# Side-chain preferences of an antibody Fv against a Saprospiraceae translation initiation factor

The site on this translation initiation factor from Saprospiraceae poses a mixed chemical problem. Glutamates, lysines and exposed loop backbone lie beside a few hydrophobic side chains, so a binder must cover nonpolar surface while replacing the water it strips from polar groups. All structures and binding changes described here are computational predictions, not experimental observations.

Target sequence: MAKKLNNLSDLSMAYSTHSHEPEVQDMMKNSNYSNQVVRVQLDSKLRGGKAVTKVLGLNLMEKELESLAKEFKQKCGVGGSSKEGIIIIQGDHVEKIIALLIAKGFKNTKRTGG

Starting Fv: VH: QVQLQESGPGLVKPSETLSLTCTVSGFSISETNWHWVRQAPGKGLEWLGVISAGGTTNYNTPFTSRLTISVDTSKNQFSLKLSSVTAADTAVYYCARGSSNRPKHWGQGTLVTVSS VL: EIVLTQSPDFQSVTPKEKVTITCRASQSIDYYLHWYQQKPDQSPKLLIKHAKELQSGIPSRFSGSGSGTDFTLTINSLEAEDAATYYCQQSFNSPPTFGQGTKLEIK

Predicted starting complex, target first:
């Protein structure tokens, strides 16, 4: 059972009700998210002193990664992108992005590099 | 540019563990996602799994009990262990860099034959 | 698991002609469909991501289209070096899956 705690079988056993589909997906997200080791760092090596905030260690489906990047851009009011499993947000938004990640269930999220 | 090189034994006996290493140069292994994909001779591509920069793994369902993917950041390498192999595991094994579910930059591949 | 079905399995084509390869998904995958080229004895190379985004260094004769369940890879004015097997791949759901491949030969 331990290796399959992130599988639907464990969630189905815990929540065998008519609301399984949306609650099962939410619980799978929480379990998957809390186990991910996410690091947020400021990268200030760009020419011209333009810093970016990098989010590393996410293991998300591409649609989820793009949605998360879009939310970060909107909430920070800046540009950014997601490439090859990394989210890049213009400027120094490390603490705000950590807070957003923790609120979404990425409880193992910490600053690195600074 | 980024280079990935698979290495390991080309011949593995049935019931034993297939072990491969991917050596990465030109890019830090700590910053992105690393995949293993295989291709049986004359067949299509089969995704095995991925490990994120933070060490979180996701394995294709048939392999969850047999597959381990791990990272060695000090050597800038990641590895594959596939236990209890059979002839059906004979394939070219590729490592790759990319998003968590879309490989982009691939190694050259290494043939592993499972035979007594 | 999302099944990708490619058509045709095999095609023999004259240089300079237009080639169309299709990929059909067993459910909607929005635009999360990618195309790879694999030449004989080589590793796969990503040509197009997100249905239509041509990757850096890939010739402009390659293009992609489609969304939802039906996708197309087009090669305008085929070159001899385009002889390869082409795979579609979806990243919409886990596990990521590949189509069975389309082998393209040049006459």
């Amino acid at each position: 059972m331990a290796k399959k705690l992130n599988n639907l079988s464990d969630l189905s056993m815990a929540y065998s009700t008519h609301s399984h589909e949306p609650e099962v997906q939410d619980m799978m997200k929480n379990s998957n998210y809390s186990n991910q080791v996410v690091r947020v760092q400021l990268d200030s090596k760009l020419r011209g002193g333009k810093a970016v905030t990098k989010v590393l260690g996410l293991n998300l489906m591409e649609k989820e990664l793009e949605s998360l990047a879009k939310e970060f851009k909107q909430k920070c009011g800046v540009g950014g992108s997601s490439k090859e499993g990394i989210i890049i947000i213009q400027g120094d938004h490390v603490e705000k992005i950590i807070a957003l990640l923790i609120a979404k269930g990425f409880k193992n999220t910490k600053r690195t590099g600074g | 540019q980024v280079q990935l090189q698979e290495s390991g034994p080309g011949l593995v006996k049935p019931s034993e563990t297939l072990s491969l290493t991917c050596t990465v140069s030109g890019f830090s292994i700590s910053e992105t996602n690393w995949h293993w994909v295989r291709q049986a001779p004359g067949k299509g591509l089969e995704w095995l799994g991925v490990i994120s920069a933070g060490g979180t793994t996701n394995y294709n369902t048939p392999f969850t009990s047999r597959l381990t993917i791990s990272v060695d950041t000090s050597k800038n390498q990641f590895s594959l262990k596939l236990s209890s192999v059979t002839a059906a595991d004979t394939a070219v094994y590729y490592c790759a860099r990319g998003s968590s579910n879309r490989p982009k930059h691939w190694g050259q591949g290494t043939l592993v034959t499972v035979s007594s | 698991e999302i099944v990708l079905t490619q058509s045709p399995d095999f095609q023999s084509v004259t240089p300079k002609e237009k080639v169309t390869i299709t990929c059909r998904a067993s459910q909607s995958i929005d635009y999360y469909l990618h195309w790879y080229q694999q030449k004989p004895d080589q590793s796969p190379k990503l040509l197009i991501k997100h249905a239509k985004e041509l990757q850096s260094g890939i010739p402009s004769r390659f293009s992609g289209s489609g969304s939802g369940t039906d996708f197309t890879l087009t090669i305008n004015s085929l070159e001899a070096e385009d002889a390869a097997t082409y795979y579609c791949q979806q990243s919409f759901n886990s596990p990521p899956t590949f189509g069975q491949g389309t082998k393209l030969e040049i006459k």

Numbering is sequential along each chain and follows no antibody scheme. In the starting model, the third heavy-chain loop lies against target residues Asn59 to Glu62 and Glu84. The first and second heavy-chain loops reach target Lys54 and Gly57, respectively, while the light chain meets the target helix bearing Glu62, Lys63 and Glu66.

(1) Tyrosine in place of heavy-chain Arg102 is predicted to be harmless but brings no gain, so arginine stays. The arginine rests against target Glu62 and forms a salt bridge with it, whereas tyrosine keeps only the packing. The charge pair therefore appears dispensable if another side chain maintains the contact.

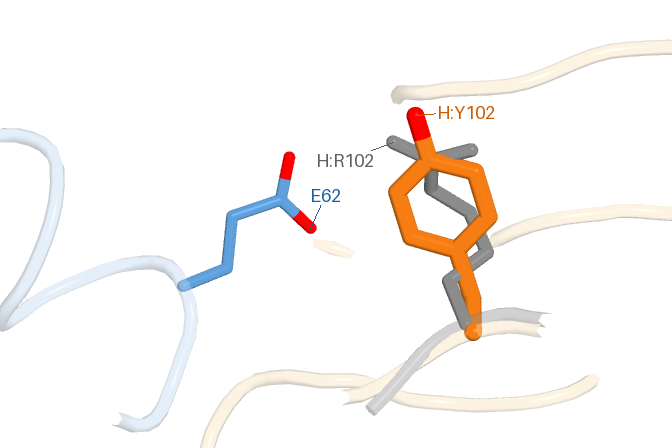
Tyrosine in place of heavy-chain Arg102 beside target Glu62, with the old side chain gray, the new one orange and the target blue. Each close-up shows one of several predicted models, with close polar atoms joined by dashes; the description keeps to bonds found in a majority of the models.

(2) Alanine in place of heavy-chain Gly54 ranks far lower than the starting design. The glycine, in the second loop, only grazes target Val37 and Gly57. The candidate cannot be placed reliably on the target, so its contacts offer no explanation.

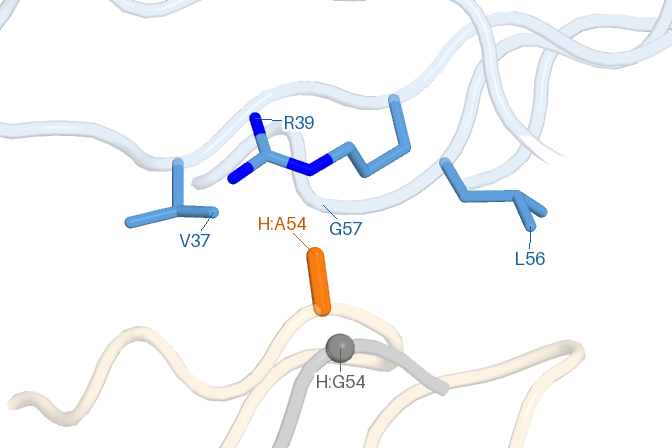
Alanine in place of heavy-chain Gly54, with target Val37, Arg39, Leu56 and Gly57.

(3) With phenylalanine in place of heavy-chain Tyr59, predicted binding is essentially unchanged, and the swap is not kept. Neither ring makes a consistent contact with the target, which probably explains why the hydroxyl matters little.

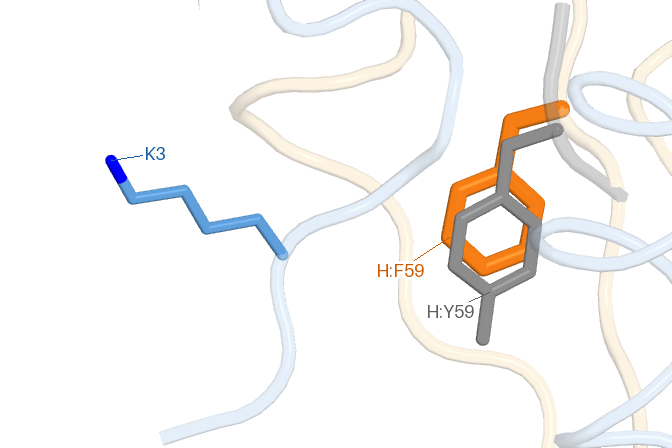
Phenylalanine in place of heavy-chain Tyr59, with target Lys3.

(4) Leucine in place of heavy-chain Arg102 is disfavored by the calculation. Leucine cannot form the salt bridge to target Glu62, and no dependable bound structure emerges. Since uncharged tyrosine is tolerated, the shortfall may lie in leucine's shorter reach or its lack of any polar group.

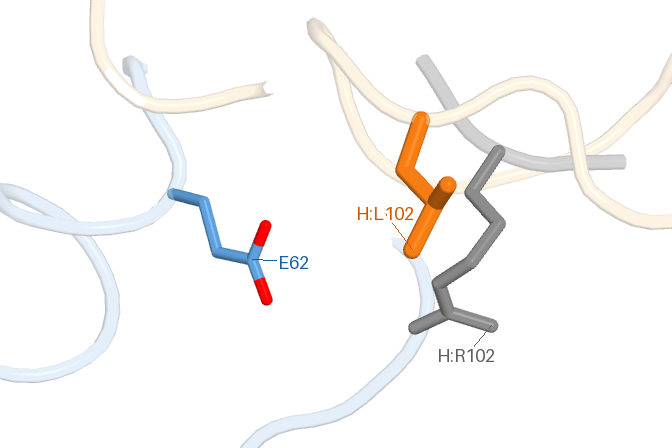
Leucine in place of heavy-chain Arg102, with target Glu62.

(5) Aspartate in place of heavy-chain Gly54 weakens the modelled interaction. The binding geometry becomes uncertain, leaving the fate of the slight contacts with target Val37 and Gly57 unknown. Both a methyl group and an acidic side chain carry a cost, which suggests a need for glycine's small size or backbone freedom.

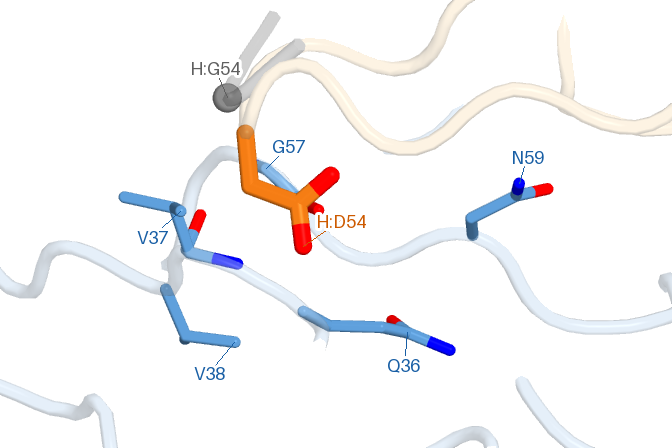
Aspartate in place of heavy-chain Gly54, with target Gln36, Val37, Val38, Gly57 and Asn59.

(6) Glutamate in place of light-chain Asn93 is predicted to be harmful. The asparagine merely brushes target Met61, and the new complex is too uncertain to interpret. Added negative charge may be unwelcome at a glutamate-rich site, but no contact establishes this.

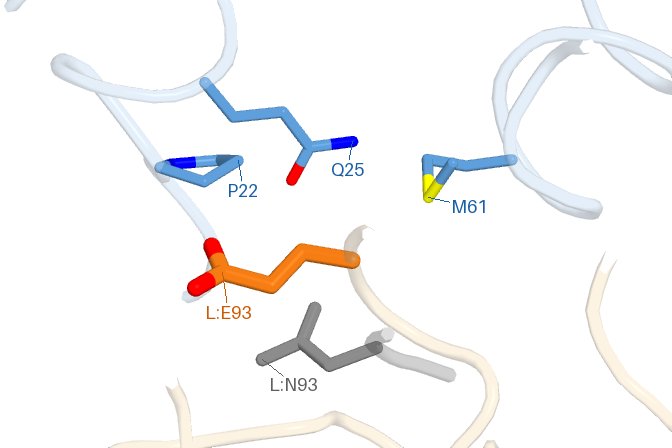
Glutamate in place of light-chain Asn93, with target Pro22, Gln25 and Met61.

(7) Tyrosine in place of heavy-chain Thr32 makes predicted binding much stronger, and this candidate becomes the best design so far. Threonine's hydrogen bond to the backbone of target Glu84 gives way to packing against Ile86 on a target strand. Elsewhere, heavy-chain Asn101 gains a hydrogen bond to the target backbone at Leu60, and heavy-chain Ser52 loses one at target Gly57. Covering the hydrophobic isoleucine with a broad ring plausibly repays more than the threonine's bond, for which water competes.

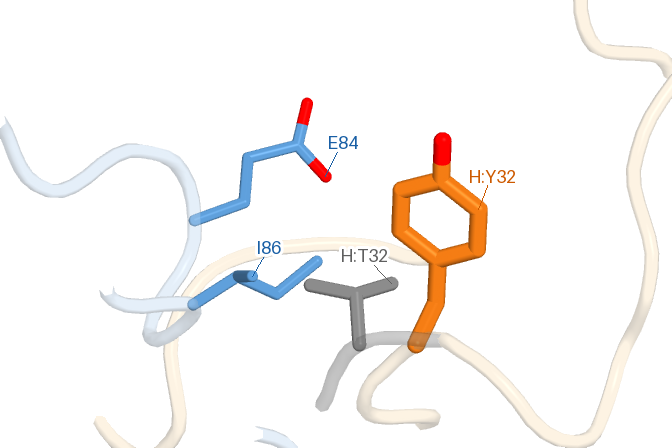
Tyrosine in place of heavy-chain Thr32, with target Glu84 and Ile86.

(8) Alanine in place of heavy-chain Gly54, now alongside heavy-chain Tyr32, is strongly disfavored by the calculation. The methyl group packs against target Val37. Among other adjustments, heavy-chain Ser52 regains its bond to target Gly57 and heavy-chain Ser99 bonds to target Glu62, while heavy-chain Asn101 loses its bond to target Leu60. These contacts do not account for so large a penalty, and again the loop seems to need glycine.

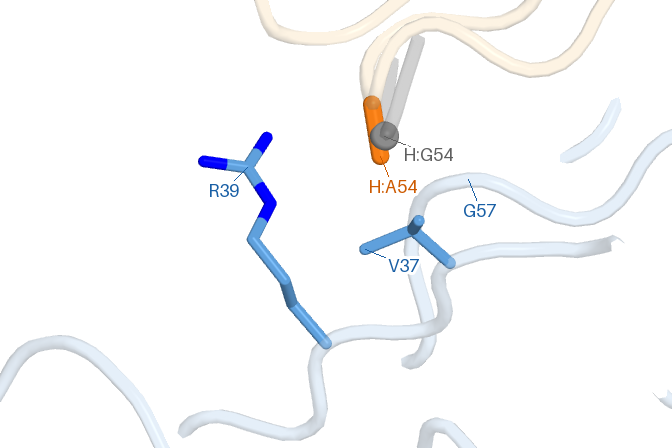
Alanine in place of heavy-chain Gly54, with target Val37, Arg39 and Gly57.

(9) Lysine in place of heavy-chain Gly98 ranks far below the best design so far. The glycine lies just within reach of target Glu84, but the lysine candidate has no well-defined bound arrangement. A nearby opposite charge may be of little use if the loop cannot accommodate a long side chain.

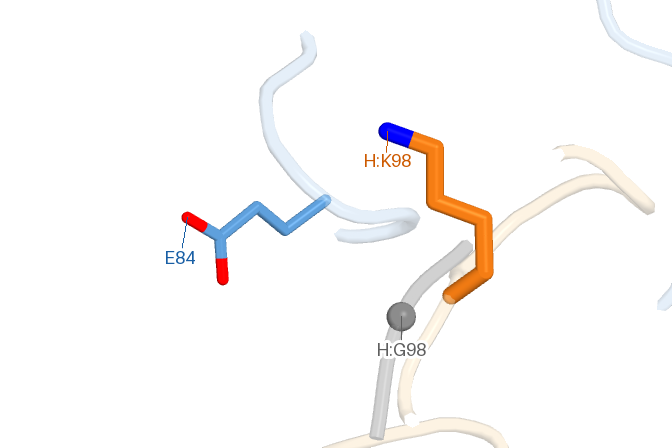
Lysine in place of heavy-chain Gly98, with target Glu84.

(10) With asparagine in place of light-chain Tyr32, the modelled interaction gets much weaker. Tyrosine lies across target Glu62 and Lys63 and hydrogen-bonds to target Glu66. Asparagine instead bonds to target Asn30, with the Fv docked differently. The small amide probably cannot replace a ring that both covers the helix and delivers a hydroxyl to its carboxylate.

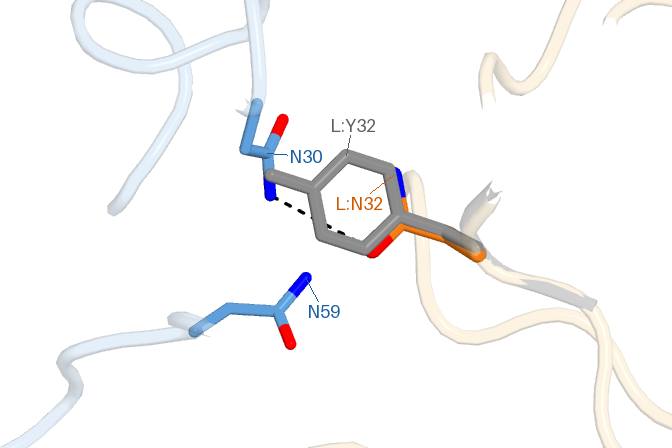
Asparagine in place of light-chain Tyr32, with target Asn30 and Asn59.

(11) Aspartate in place of heavy-chain Ser100 is predicted to be very harmful. Serine sits against target Asn59 and hydrogen-bonds to the backbone of target Leu60, while the candidate yields no trustworthy complex. A carboxylate is costly to dehydrate and cannot donate a hydrogen bond as a hydroxyl does, so it may suit this backbone poorly.

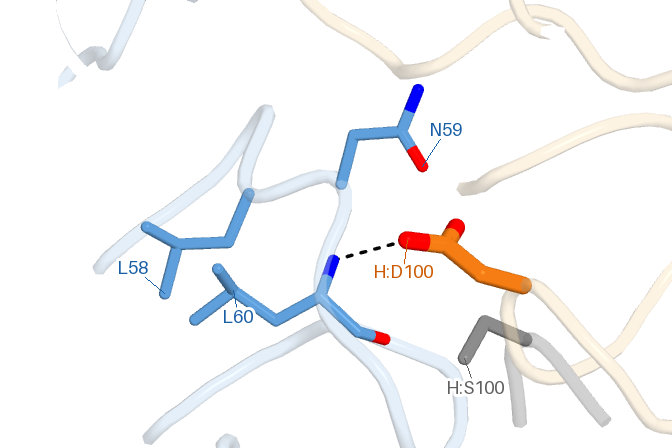
Aspartate in place of heavy-chain Ser100, with target Leu58, Asn59 and Leu60.

(12) Proline in place of heavy-chain Ala53 ranks lower. It retains alanine's packing against target Leu56 and extends it to target Gly57, and heavy-chain Ser52 gains a hydrogen bond to target Asn59. The added contacts leave the decline unexplained, although proline's constrained backbone could strain the loop.

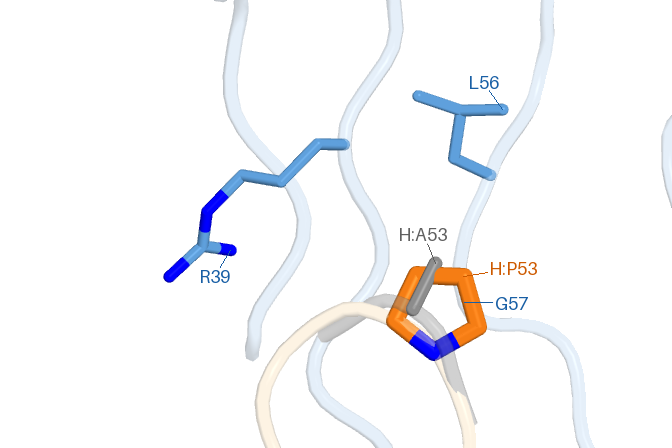
Proline in place of heavy-chain Ala53, with target Arg39, Leu56 and Gly57.

(13) Leucine in place of heavy-chain Arg102, this time with heavy-chain Tyr32 present, gives weaker predicted binding. The salt bridge disappears and leucine scarcely reaches target Glu62. New hydrogen bonds from heavy-chain Ser52 and Thr56 to the target backbone at Gly57 and Asn35 do not compensate. Together with the tyrosine result, this suggests that the position needs a substantial contact with the glutamate, whether charged or not.

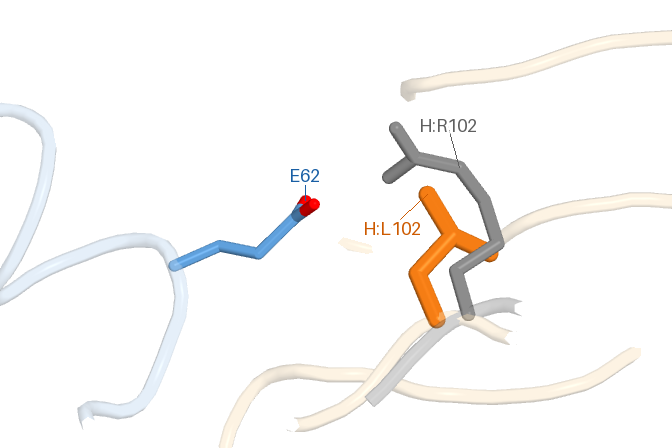
Leucine in place of heavy-chain Arg102, with target Glu62.

(14) Leucine in place of light-chain Ser91 is heavily disfavored by the calculation. Serine's hydrogen bond to target Glu62 is replaced by packing against target Met61 and Glu62. The light chain gains other contacts, including a bond from its His34 to that glutamate, but heavy-chain Ser100 and Asn101 both lose their bonds to the backbone of target Leu60. The nonpolar bulk probably disturbs a polar network shared by both chains.

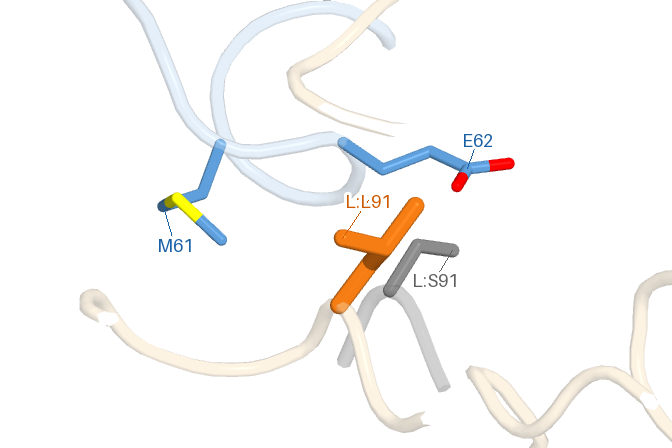
Leucine in place of light-chain Ser91, with target Met61 and Glu62.

(15) Isoleucine in place of heavy-chain Ser52 is predicted to be helpful and is carried forward. Both residues pack against target Gly57, and heavy-chain Asn58 now hydrogen-bonds to target Asn59. Heavy-chain Thr56 gives up contacts with target Gln36 and Val37, and heavy-chain Asn101 loses its bond to target Leu60. Because serine has no hydrogen bond to the target in the preceding design, a larger nonpolar group may cover this surface at little cost, though the surrounding adjustments could also contribute.

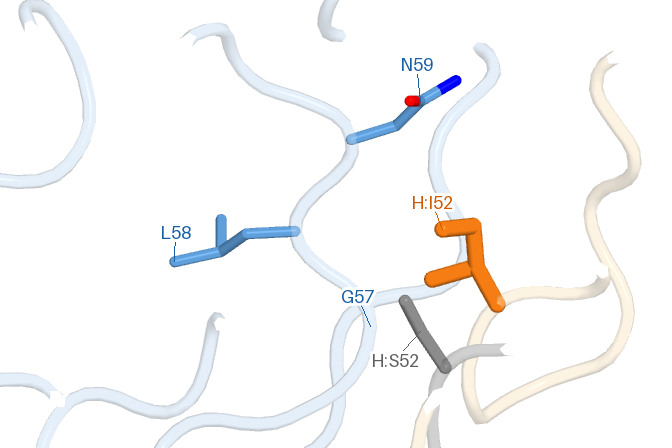
Isoleucine in place of heavy-chain Ser52, with target Gly57, Leu58 and Asn59.

(16) With lysine in place of light-chain Tyr31, the modelled interaction gets stronger, and the swap joins the best design so far. A hydrogen bond to target Glu66 becomes a salt bridge. The flexible, positive side chain likely complements this acidic helix better, while neighboring light-chain Tyr32 still supplies aromatic packing.

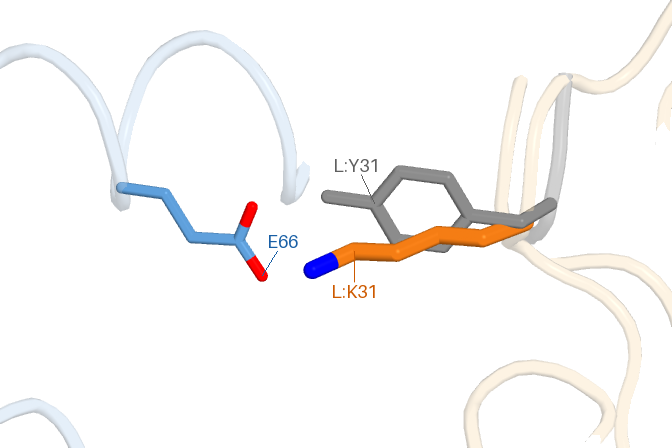
Lysine in place of light-chain Tyr31, with target Glu66.

(17) Lysine in place of heavy-chain Gly98, made in this updated design, leaves predicted binding far weaker. Like glycine, lysine makes only marginal contact with target Glu84 and forms no salt bridge. The Fv shifts, bringing heavy-chain Tyr32 against that glutamate but parting heavy-chain Glu31 from target Leu56. Heavy-chain Asn33 and Ser100 also lose their bonds to the target backbone at Glu84 and Leu60. Making room for lysine appears to unseat the neighboring contacts.

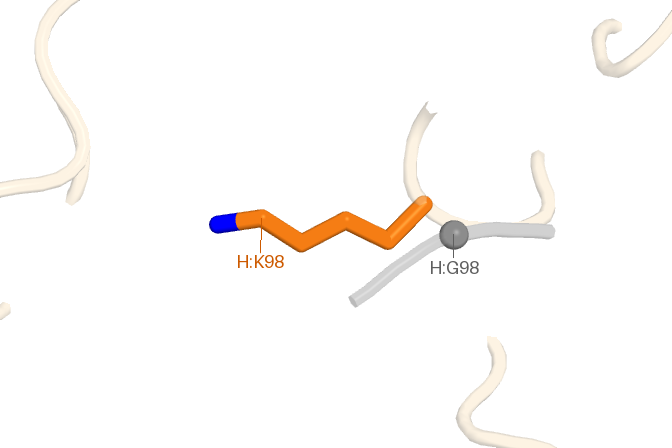
Lysine in place of heavy-chain Gly98, with no target residue near enough to be drawn.

Candidate 16 is the best design overall. It combines heavy-chain Tyr32 and Ile52 with light-chain Lys31, ranks far higher than the start and has a confidently predicted interface.

Final Fv: VH: QVQLQESGPGLVKPSETLSLTCTVSGFSISEYNWHWVRQAPGKGLEWLGVIIAGGTTNYNTPFTSRLTISVDTSKNQFSLKLSSVTAADTAVYYCARGSSNRPKHWGQGTLVTVSS VL: EIVLTQSPDFQSVTPKEKVTITCRASQSIDKYLHWYQQKPDQSPKLLIKHAKELQSGIPSRFSGSGSGTDFTLTINSLEAEDAATYYCQQSFNSPPTFGQGTKLEIK

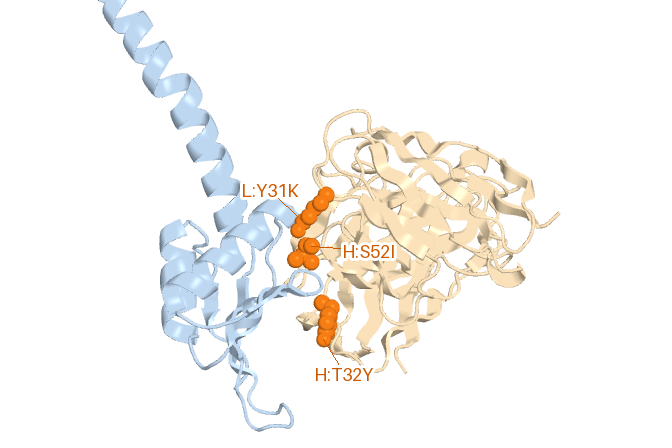
The final complex, with the target pale blue, the binder pale orange and side chains that differ from the start shown as orange spheres.

The predictions favor a binder that pairs the target's charges and covers the nonpolar surface beside them. An aromatic ring at heavy-chain position 32 suits target Ile86, and a branched hydrophobic residue at heavy-chain position 52 suits target Gly57 and Asn59. On the target helix, Glu66 is best served by a positive charge at light-chain position 31 next to light-chain Tyr32. Target Glu62 calls for the small hydroxyl of light-chain Ser91 and a long, polar-tipped residue, arginine or tyrosine, at heavy-chain position 102. Heavy-chain Ser100 supplies a compact partner for the target backbone. Salt bridges from heavy-chain Glu31 and Arg97 to target Lys54 and Glu84 also support the modelled interface, although no swap tests them.

The calculation disfavors replacing heavy-chain Gly54 or Gly98, proline at heavy-chain position 53, and acidic residues at heavy-chain position 100 or light-chain position 93. It also penalizes nonpolar bulk at light-chain position 91 and a small amide at light-chain position 32. Extra contacts alone are a poor guide, since several candidates gain them and still rank lower.